The surface this nanobody covers on its target, a bacterial polyketide cyclase/dehydrase, brings together strands, loops and a helical stretch, with acidic side chains bordering hydrophobic ones. All structures and outcomes here are computer predictions, judged by a modelled interface score rather than measured.

Target sequence: MTTSWSRSYCQEITASPEKVWAVLADVSTWKEWNAGVEAIEIEGAFASGVWFSMVLPDNEVFRSQLIDVSVPLHFVDATWIGETVVRVTHSIEPLPMDRCRVTFTANAEGPEAQDIGDGASADFPEVLVSLAMYVEKR

Starting nanobody: EVQLVESGGGLVQPGGSLRLSCAASDYISSFYAMGWYRQAPGKGREFVAAINKYGSTNYADSVKGRFTISRDNSKNTVYLQMNSLRAEDTAVYYCAARKFMATRYQYWGQGTQVTVSS

The two are predicted to dock like this:
């Protein structure tokens, strides 16, 4: 029986959606605000179908594919861990007065979906606060 | 509160061996990964080795082939077997644990001194 799991976290950022998008779509910035990322390489433009690889603590490497990129409002990546897929949706909702709300939503489907989904998303509140600080200083 | 306690450090000659142990106050099966870091005087803390809950291991390039990490869930302990020790391995060795796949290490031991000298 296939299991399904989902968790969502959000953060308001005092910056325009376009400013936040510029940071999110530039993977070279990710290590500056995401403490779980030691290194990252993307195999092309930040566009649907393109793969990227993240090096985590302990030199573990995960390969993910951008499956939906909708500039400047959201993108979705997918990571396969065995038979389980984790999809992370990164959404930017415009708010008045040059603000936005950024939401990271993790969806895991397959064997061990809850454990894998928890593992992939547990630091999202911390990551989102760091993203806000990073964007707001620039 | 999770506590990690290292043991097995000491003084050893170059080429010698030591086995470090890390005992945990909580079930080690509850962590995604456990590992070892080290810090030499005047240097930053550096990654040495880690083992995740699926048994997969990773090593720093400087220790590959000489160090082996393992775990024993029944004894609630992670081990670091250090062979062919060199002077540059001299450091305080810290056991660390992280609960989740994509996070920094949250739990750290107090450290155990390893000194390699002739």
């Amino acid at each position: 029986m296939t299991t399904s799991w989902s968790r969502s976290y959000c953060q308001e950022i005092t910056a325009s959606p376009e400013k936040v998008w510029a940071v999110l779509a530039d993977v070279s910035t990710w290590k500056e605000w995401n403490a779980g990322v030691e290194a990252i390489e993307i195999e092309g433009a930040f566009a649907s179908g393109v793969w990227f690889s993240m090096v985590l603590p302990d030199n573990e490497v995960f390969r993910s594919q951008l499956i939906d990129v909708s500039v400047p409002l959201h993108f979705v990546d997918a990571t396969w861990i065995g038979e389980t897929v984790v999809r992370v949706t990164h959404s930017i909702e415009p708010l008045p007065m040059d603000r936005c709300r950024v939401t990271f939503t993790a969806n895991a489907e397959g064997p061990e979906a809850q454990d894998i989904g928890d593992g992939a998303s547990a630091d999202f509140p911390e990551v989102l606060v760091s993203l806000a600080m990073y964007v707001e200083k620039r | 509160e999770v506590q990690l306690v290292e043991s097995g450090g000491g003084l050893v000659q170059p080429g010698g061996s030591l086995r470090l142990s890390c005992a945990a106050s909580d079930y080690i099966s509850s962590f995604y990964a456990m590992g070892w870091y080290r810090q030499a005087p005047g240097k930053g803390r550096e990654f040495v080795a880690a083992i995740n809950k699926y048994g997969s291991t990773n090593y720093a390039d400087s220790v590959k082939g000489r160090f082996t990490i393992s775990r024993d869930n029944s004894k609630n302990t992670v081990y670091l077997q250090m062979n062919s020790l060199r002077a540059e391995d001299t450091a305080v060795y810290y056991c660390a644990a992280r609960k989740f796949m994509a996070t920094r290490y949250q739990y750290w031991g107090q450290g155990t001194q390893v000194t390699v000298s002739s």

Numbering runs sequentially along each chain, without an antibody numbering scheme. Replacements are always in the binder, mostly in its binding loops, CDR1 to CDR3. Each variant is built on and compared with the reference, the best design so far.

## Variant 1: CDR3

R98S with Y105F is predicted to bind more weakly. In the reference, R98 forms salt bridges with target D58 and E60, and Y105 hydrogen-bonds to that same aspartate. Neither new side chain can do this, a plausible cause, although the variant cannot be placed reliably.

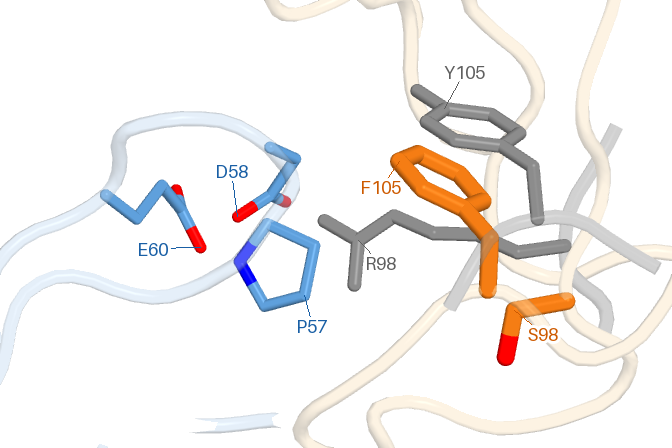
R98S and Y105F near target P57, D58 and E60, with old side chains gray, new ones orange and target residues blue. Here and below, any dashes link polar atoms that lie close in one sampled model; the discussion ignores those that don't recur across predictions.

## Variant 2: CDR2 and CDR3

Together, A50V, Y54W, Y59F and R104E rank worse. A50 rests against target D58, Y54 hydrogen-bonds to target E112, Y59 grazes target N59 and R104 lies on target A35. The new pose is uncertain, but adding glutamate near an acidic surface may hurt.

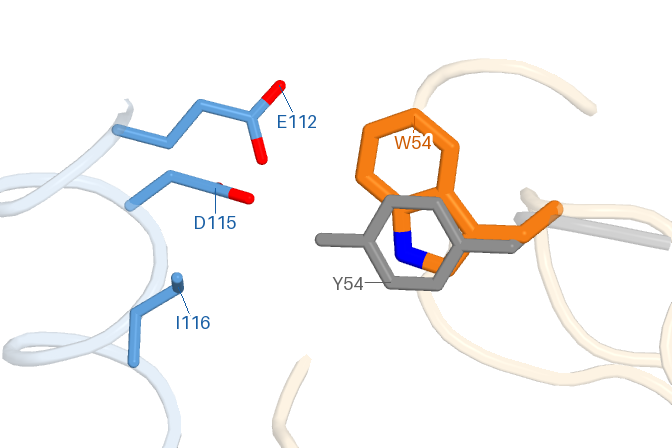
Y54W laid onto the reference pose, near target E112, D115 and I116.

## Variant 3: CDR3

Y105R leaves predicted affinity about level. The tyrosine's hydrogen bond and packing with target D58 disappear, and arginine finds no lasting partner, while small contacts form elsewhere. Y105 seems dispensable, casting suspicion on R98S in variant 1.

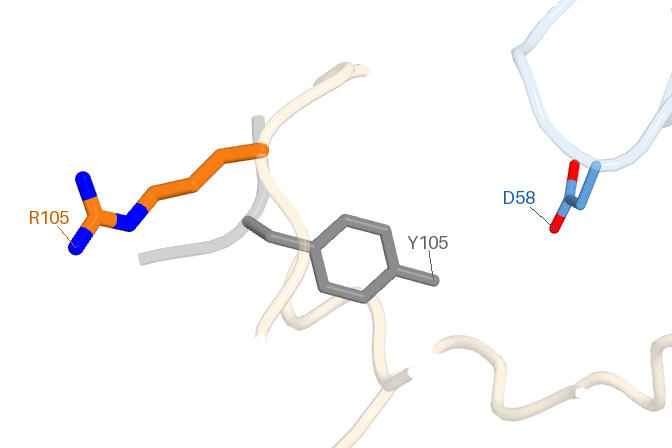
Y105R near target D58.

## Variant 4: CDR2

Y54F ranks about the same. Without its hydroxyl, the ring loses the hydrogen bond to target E112 and packs against target I81, apparently an even trade of polar for hydrophobic contact.

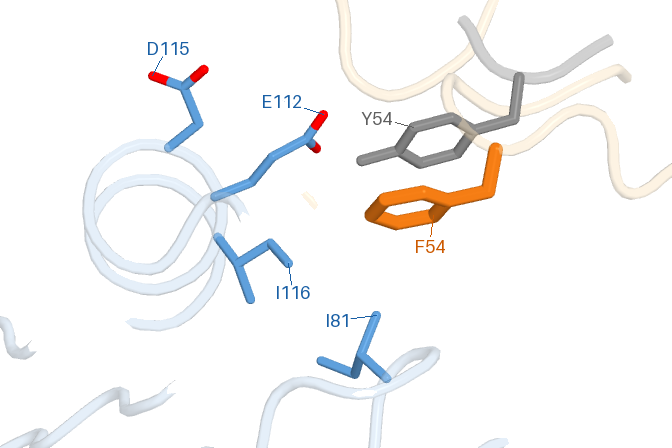
Y54F near target I81, E112, D115 and I116.

## Variant 5: CDR3

The calculation disfavors R104G, and no dependable pose emerges. Glycine has no side chain to lay against target A35 as arginine does, and it may also loosen the loop.

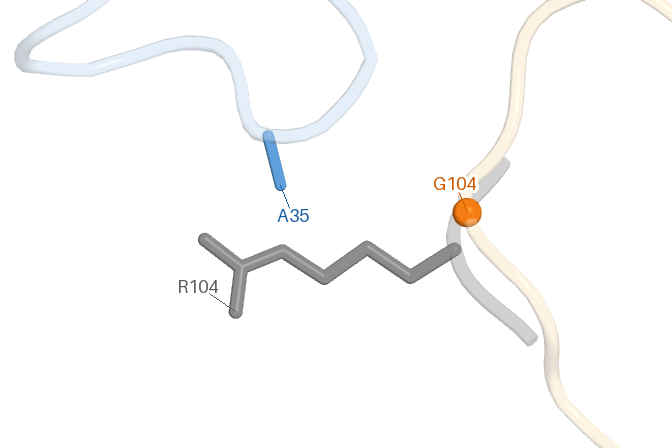
R104G near target A35.

## Variant 6: CDR3

With R104I, the score is essentially unchanged. Isoleucine keeps the contact with target A35, and framework F47 gains one with target N59. Set beside glycine, this suggests that bulk matters more than charge at 104 in this pose.

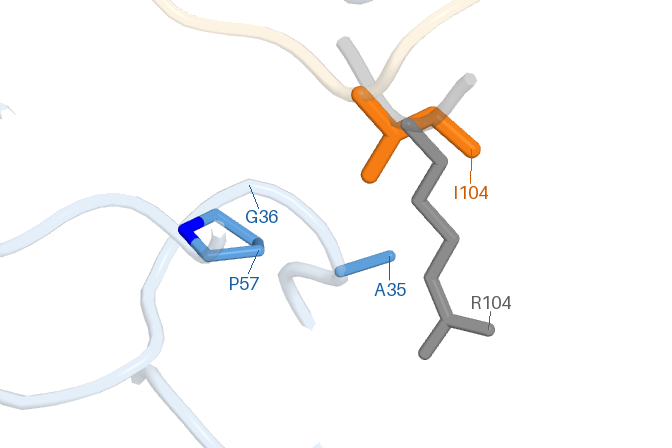
R104I near target A35, G36 and P57.

## Variant 7: CDR3

Predicted affinity rises with M101G. Methionine packs against target F62, I81, G119 and A120 and makes a backbone hydrogen bond to G119, whereas glycine only brushes the last two. The binder shifts, giving up some contacts, but Y32 reaches target F62, Y54 meets target I81 and K53 pairs with target E112. Removing bulk may allow a better overall fit. This becomes the reference.

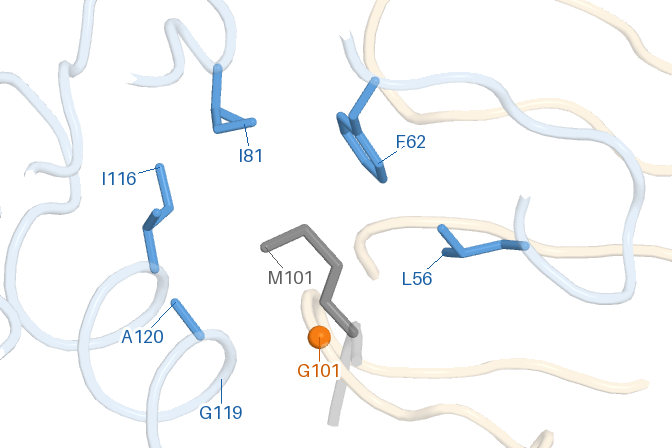
M101G near target L56, F62, I81, I116, G119 and A120.

## Variant 8: CDR1 and CDR2

Y32L plus K53N is inferior by the score. Leucine cannot reproduce Y32's hydrogen bond to target E60, nor asparagine K53's salt bridge to target E112. Either loss could matter, and the pose is too uncertain to tell.

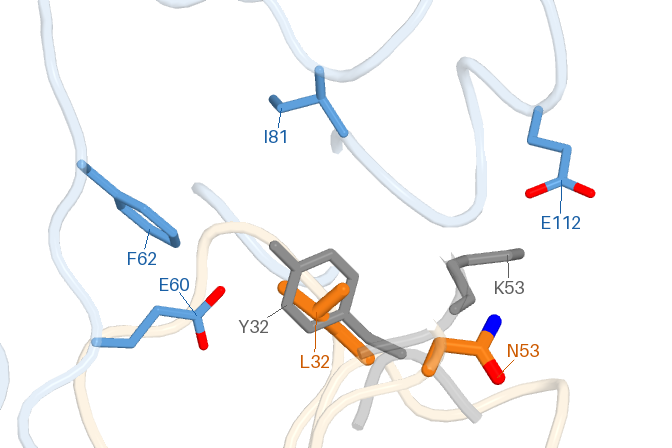
Y32L and K53N near target E60, F62, I81 and E112.

## Variant 9: CDR3

G101F with Y105N makes little difference to the ranking. Phenylalanine packs against target F62, I81, I116, G119 and A120, while asparagine lets go of target D58. The pose shifts and the contacts gained in variant 7 vanish, perhaps cancelling the added packing.

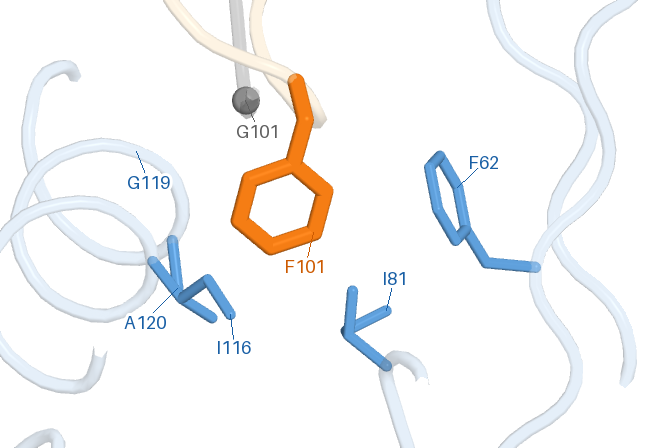
G101F near target F62, I81, I116, G119 and A120.

## Variant 10: CDR3

K99R with Y105N is predicted to bind more tightly. Arginine skims target G119, where lysine had no stable contact, and N105 again releases target D58. In the shifted pose, binder N58 hydrogen-bonds to the backbone of target D58, T103 packs on target L56 and F62, and R104 forms salt bridges with target D123 and E126, although N52 and K53 lose polar contacts. The gain may come from this rearrangement. Both replacements are carried forward.

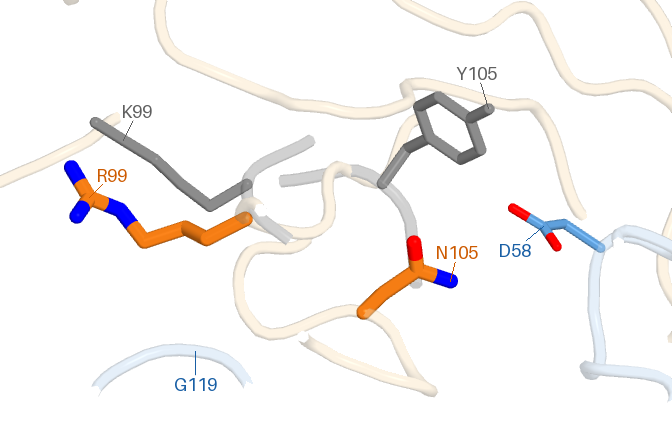
K99R and Y105N near target D58 and G119.

## Variant 11: CDR2 and CDR3

N58Y and R104H together rank far worse. Tyrosine packs against target N59 and E60 but drops the backbone hydrogen bond to target D58. Histidine, shorter and mostly neutral, keeps neither arginine's salt bridges nor its contact with target A35. The pose moves and T103 leaves target L56 and F62, suggesting a weakened CDR3 grip.

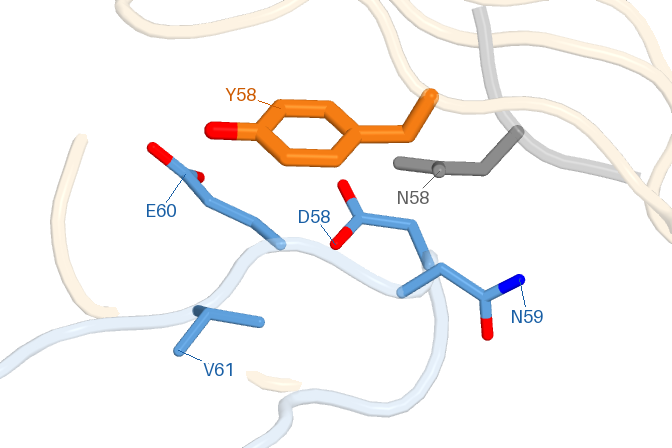
N58Y near target D58, N59, E60 and V61.

## Variant 12: all three CDRs

Predicted affinity falls sharply with Y32R, Y59F, R98S and F100L. The reference uses Y32 and R98 to hold target E60, R98 also to hold target D58, Y59's backbone to bond with target N59, and F100 to cover target I81, E112 and I116. No trustworthy pose results, though R98S is again a suspect.

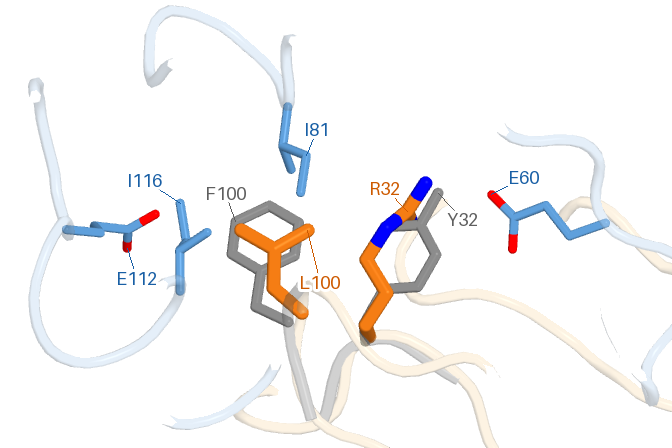
F100L and Y32R laid onto the reference pose, near target E60, I81, E112 and I116.

## Variant 13: CDR3

R104A with Q106E is disfavored by the calculation. Alanine still touches target A35 but cannot form salt bridges with target D123 and E126. Glutamate, like the glutamine before it, hardly meets the helix. Both changes make the loop more negative, which probably suits this acidic stretch poorly.

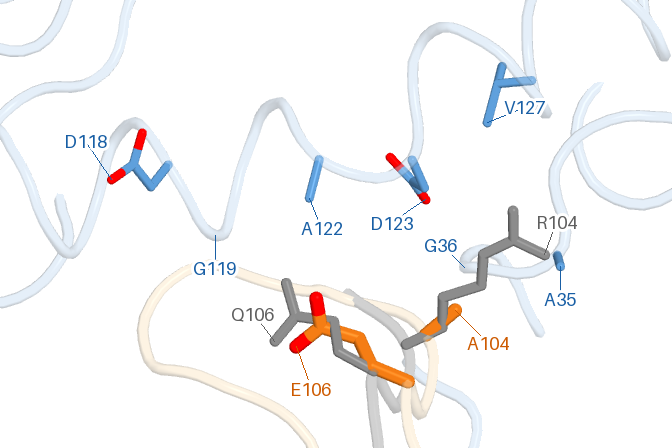
R104A and Q106E near target A35, G36, A122 and D123.

## Variant 14: all three CDRs

The combination Y32E, N58T, G101L and T103S is far inferior by the score. Glutamate loses the hydrogen bond to target E60 and may repel it, while threonine preserves N58's contacts. Leucine packs against target F62 and I81, but F100 leaves target I81 and I116. Serine, lacking threonine's methyl, gives up close packing with target G36, L56 and F62. No single cause can be isolated.

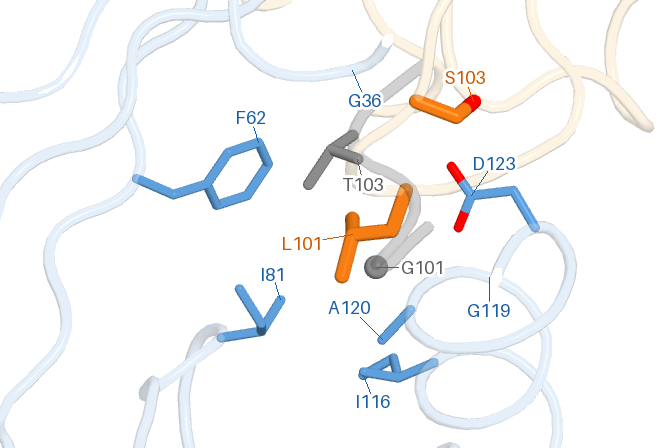
G101L and T103S near target G36, F62, I81, G119 and A120.

## Variant 15: CDR2 and CDR3

A50K with R104H is predicted to bind much more weakly, and its placement is doubtful. Lysine may be too large where alanine sits against target D58, despite its complementary charge. Histidine again removes the arginine that pairs with target D123 and E126.

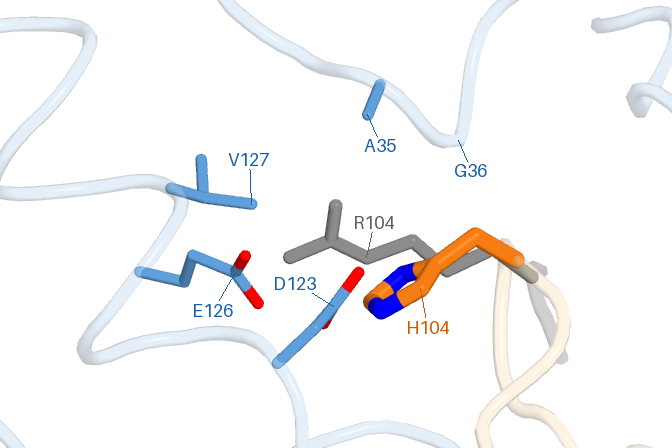
R104H near target A35, G36, D123 and E126.

## Variant 16: CDR2 and CDR3

The calculation favors N58W with F100Y. Tryptophan retains the backbone hydrogen bond to target D58 and broadens packing across target D58, N59 and E60. Tyrosine keeps phenylalanine's contacts with target I81, E112 and I116, and K53 regains its salt bridge to E112. Wider aromatic coverage may explain the gain, and the pair joins the reference.

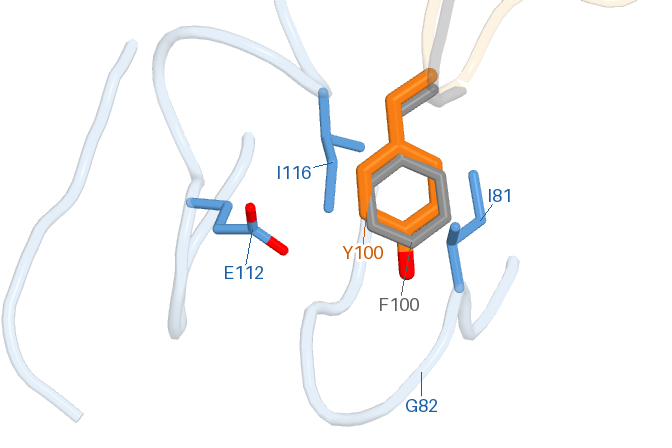
F100Y near target I81, G82, E112 and I116.

## Variant 17: CDR1 and CDR2

S30K, Y32Q, K53R and W58Y jointly rank better. Glutamine keeps the hydrogen bond to target E60 and adds packing with target F62, while N52 bonds to E60 again. Y58 stays on target N59 and E60 but leaves target D58. K30, like the serine before it, has no steady partner, and R53 loses the salt bridge to target E112. Better engagement of E60, or extra positive charge, may outweigh these losses. All four are kept.

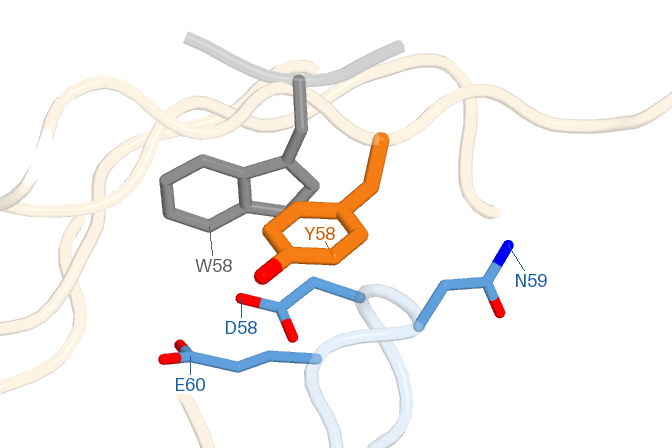
W58Y near target D58, N59 and E60.

## Variant 18: CDR3

With Y100F and G101F, predicted affinity drops steeply. F101 packs among target F62, T79, I81, V86 and A120, where glycine made only glancing contacts. Meanwhile F100 loses target I81, R99 leaves target D118 and G119 for D115, and T103 leaves target L56. The added ring seems to displace its neighbors, though the lost hydroxyl may contribute.

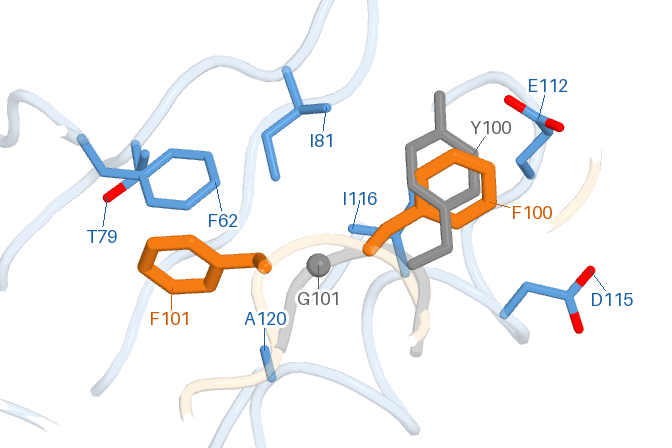
Y100F and G101F near target F62, I81, E112, D115 and I116.

## What the target wants

The best design is variant 17, which ranks far above the start and has a confidently predicted interface. It carries S30K, Y32Q, K53R, N58Y, K99R, F100Y, M101G and Y105N.

Final nanobody: EVQLVESGGGLVQPGGSLRLSCAASDYISKFQAMGWYRQAPGKGREFVAAINRYGSTYYADSVKGRFTISRDNSKNTVYLQMNSLRAEDTAVYYCAARRYGATRNQYWGQGTQVTVSS

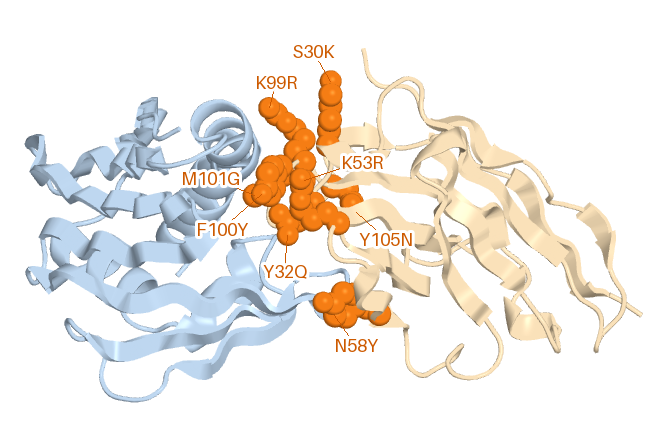
The final complex, with the target pale blue, the binder pale orange and side chains that differ from the start as orange spheres.

The predictions favor arginines facing the target's acidic groups: binder R98 against D58 and E60, R99 against D118, and R104 against D123 and E126. Target E60 also takes hydrogen bonds from binder Q32 and N52. Around these polar contacts, the favored design has aromatic rings at binder positions 47 and 58 over the target's D58–E60 stretch, a small A50 beside them, Y100 on target I81 and I116, and T103 against target L56 and F62.

At binder position 101, glycine is favored, and no variant restoring bulk there improves the ranking. Position 105 needs no direct contact. The calculations argue against removing R98, shortening R104 to glycine, alanine or histidine, enlarging A50 or adding acidic residues, though most of these warnings rest on combined replacements.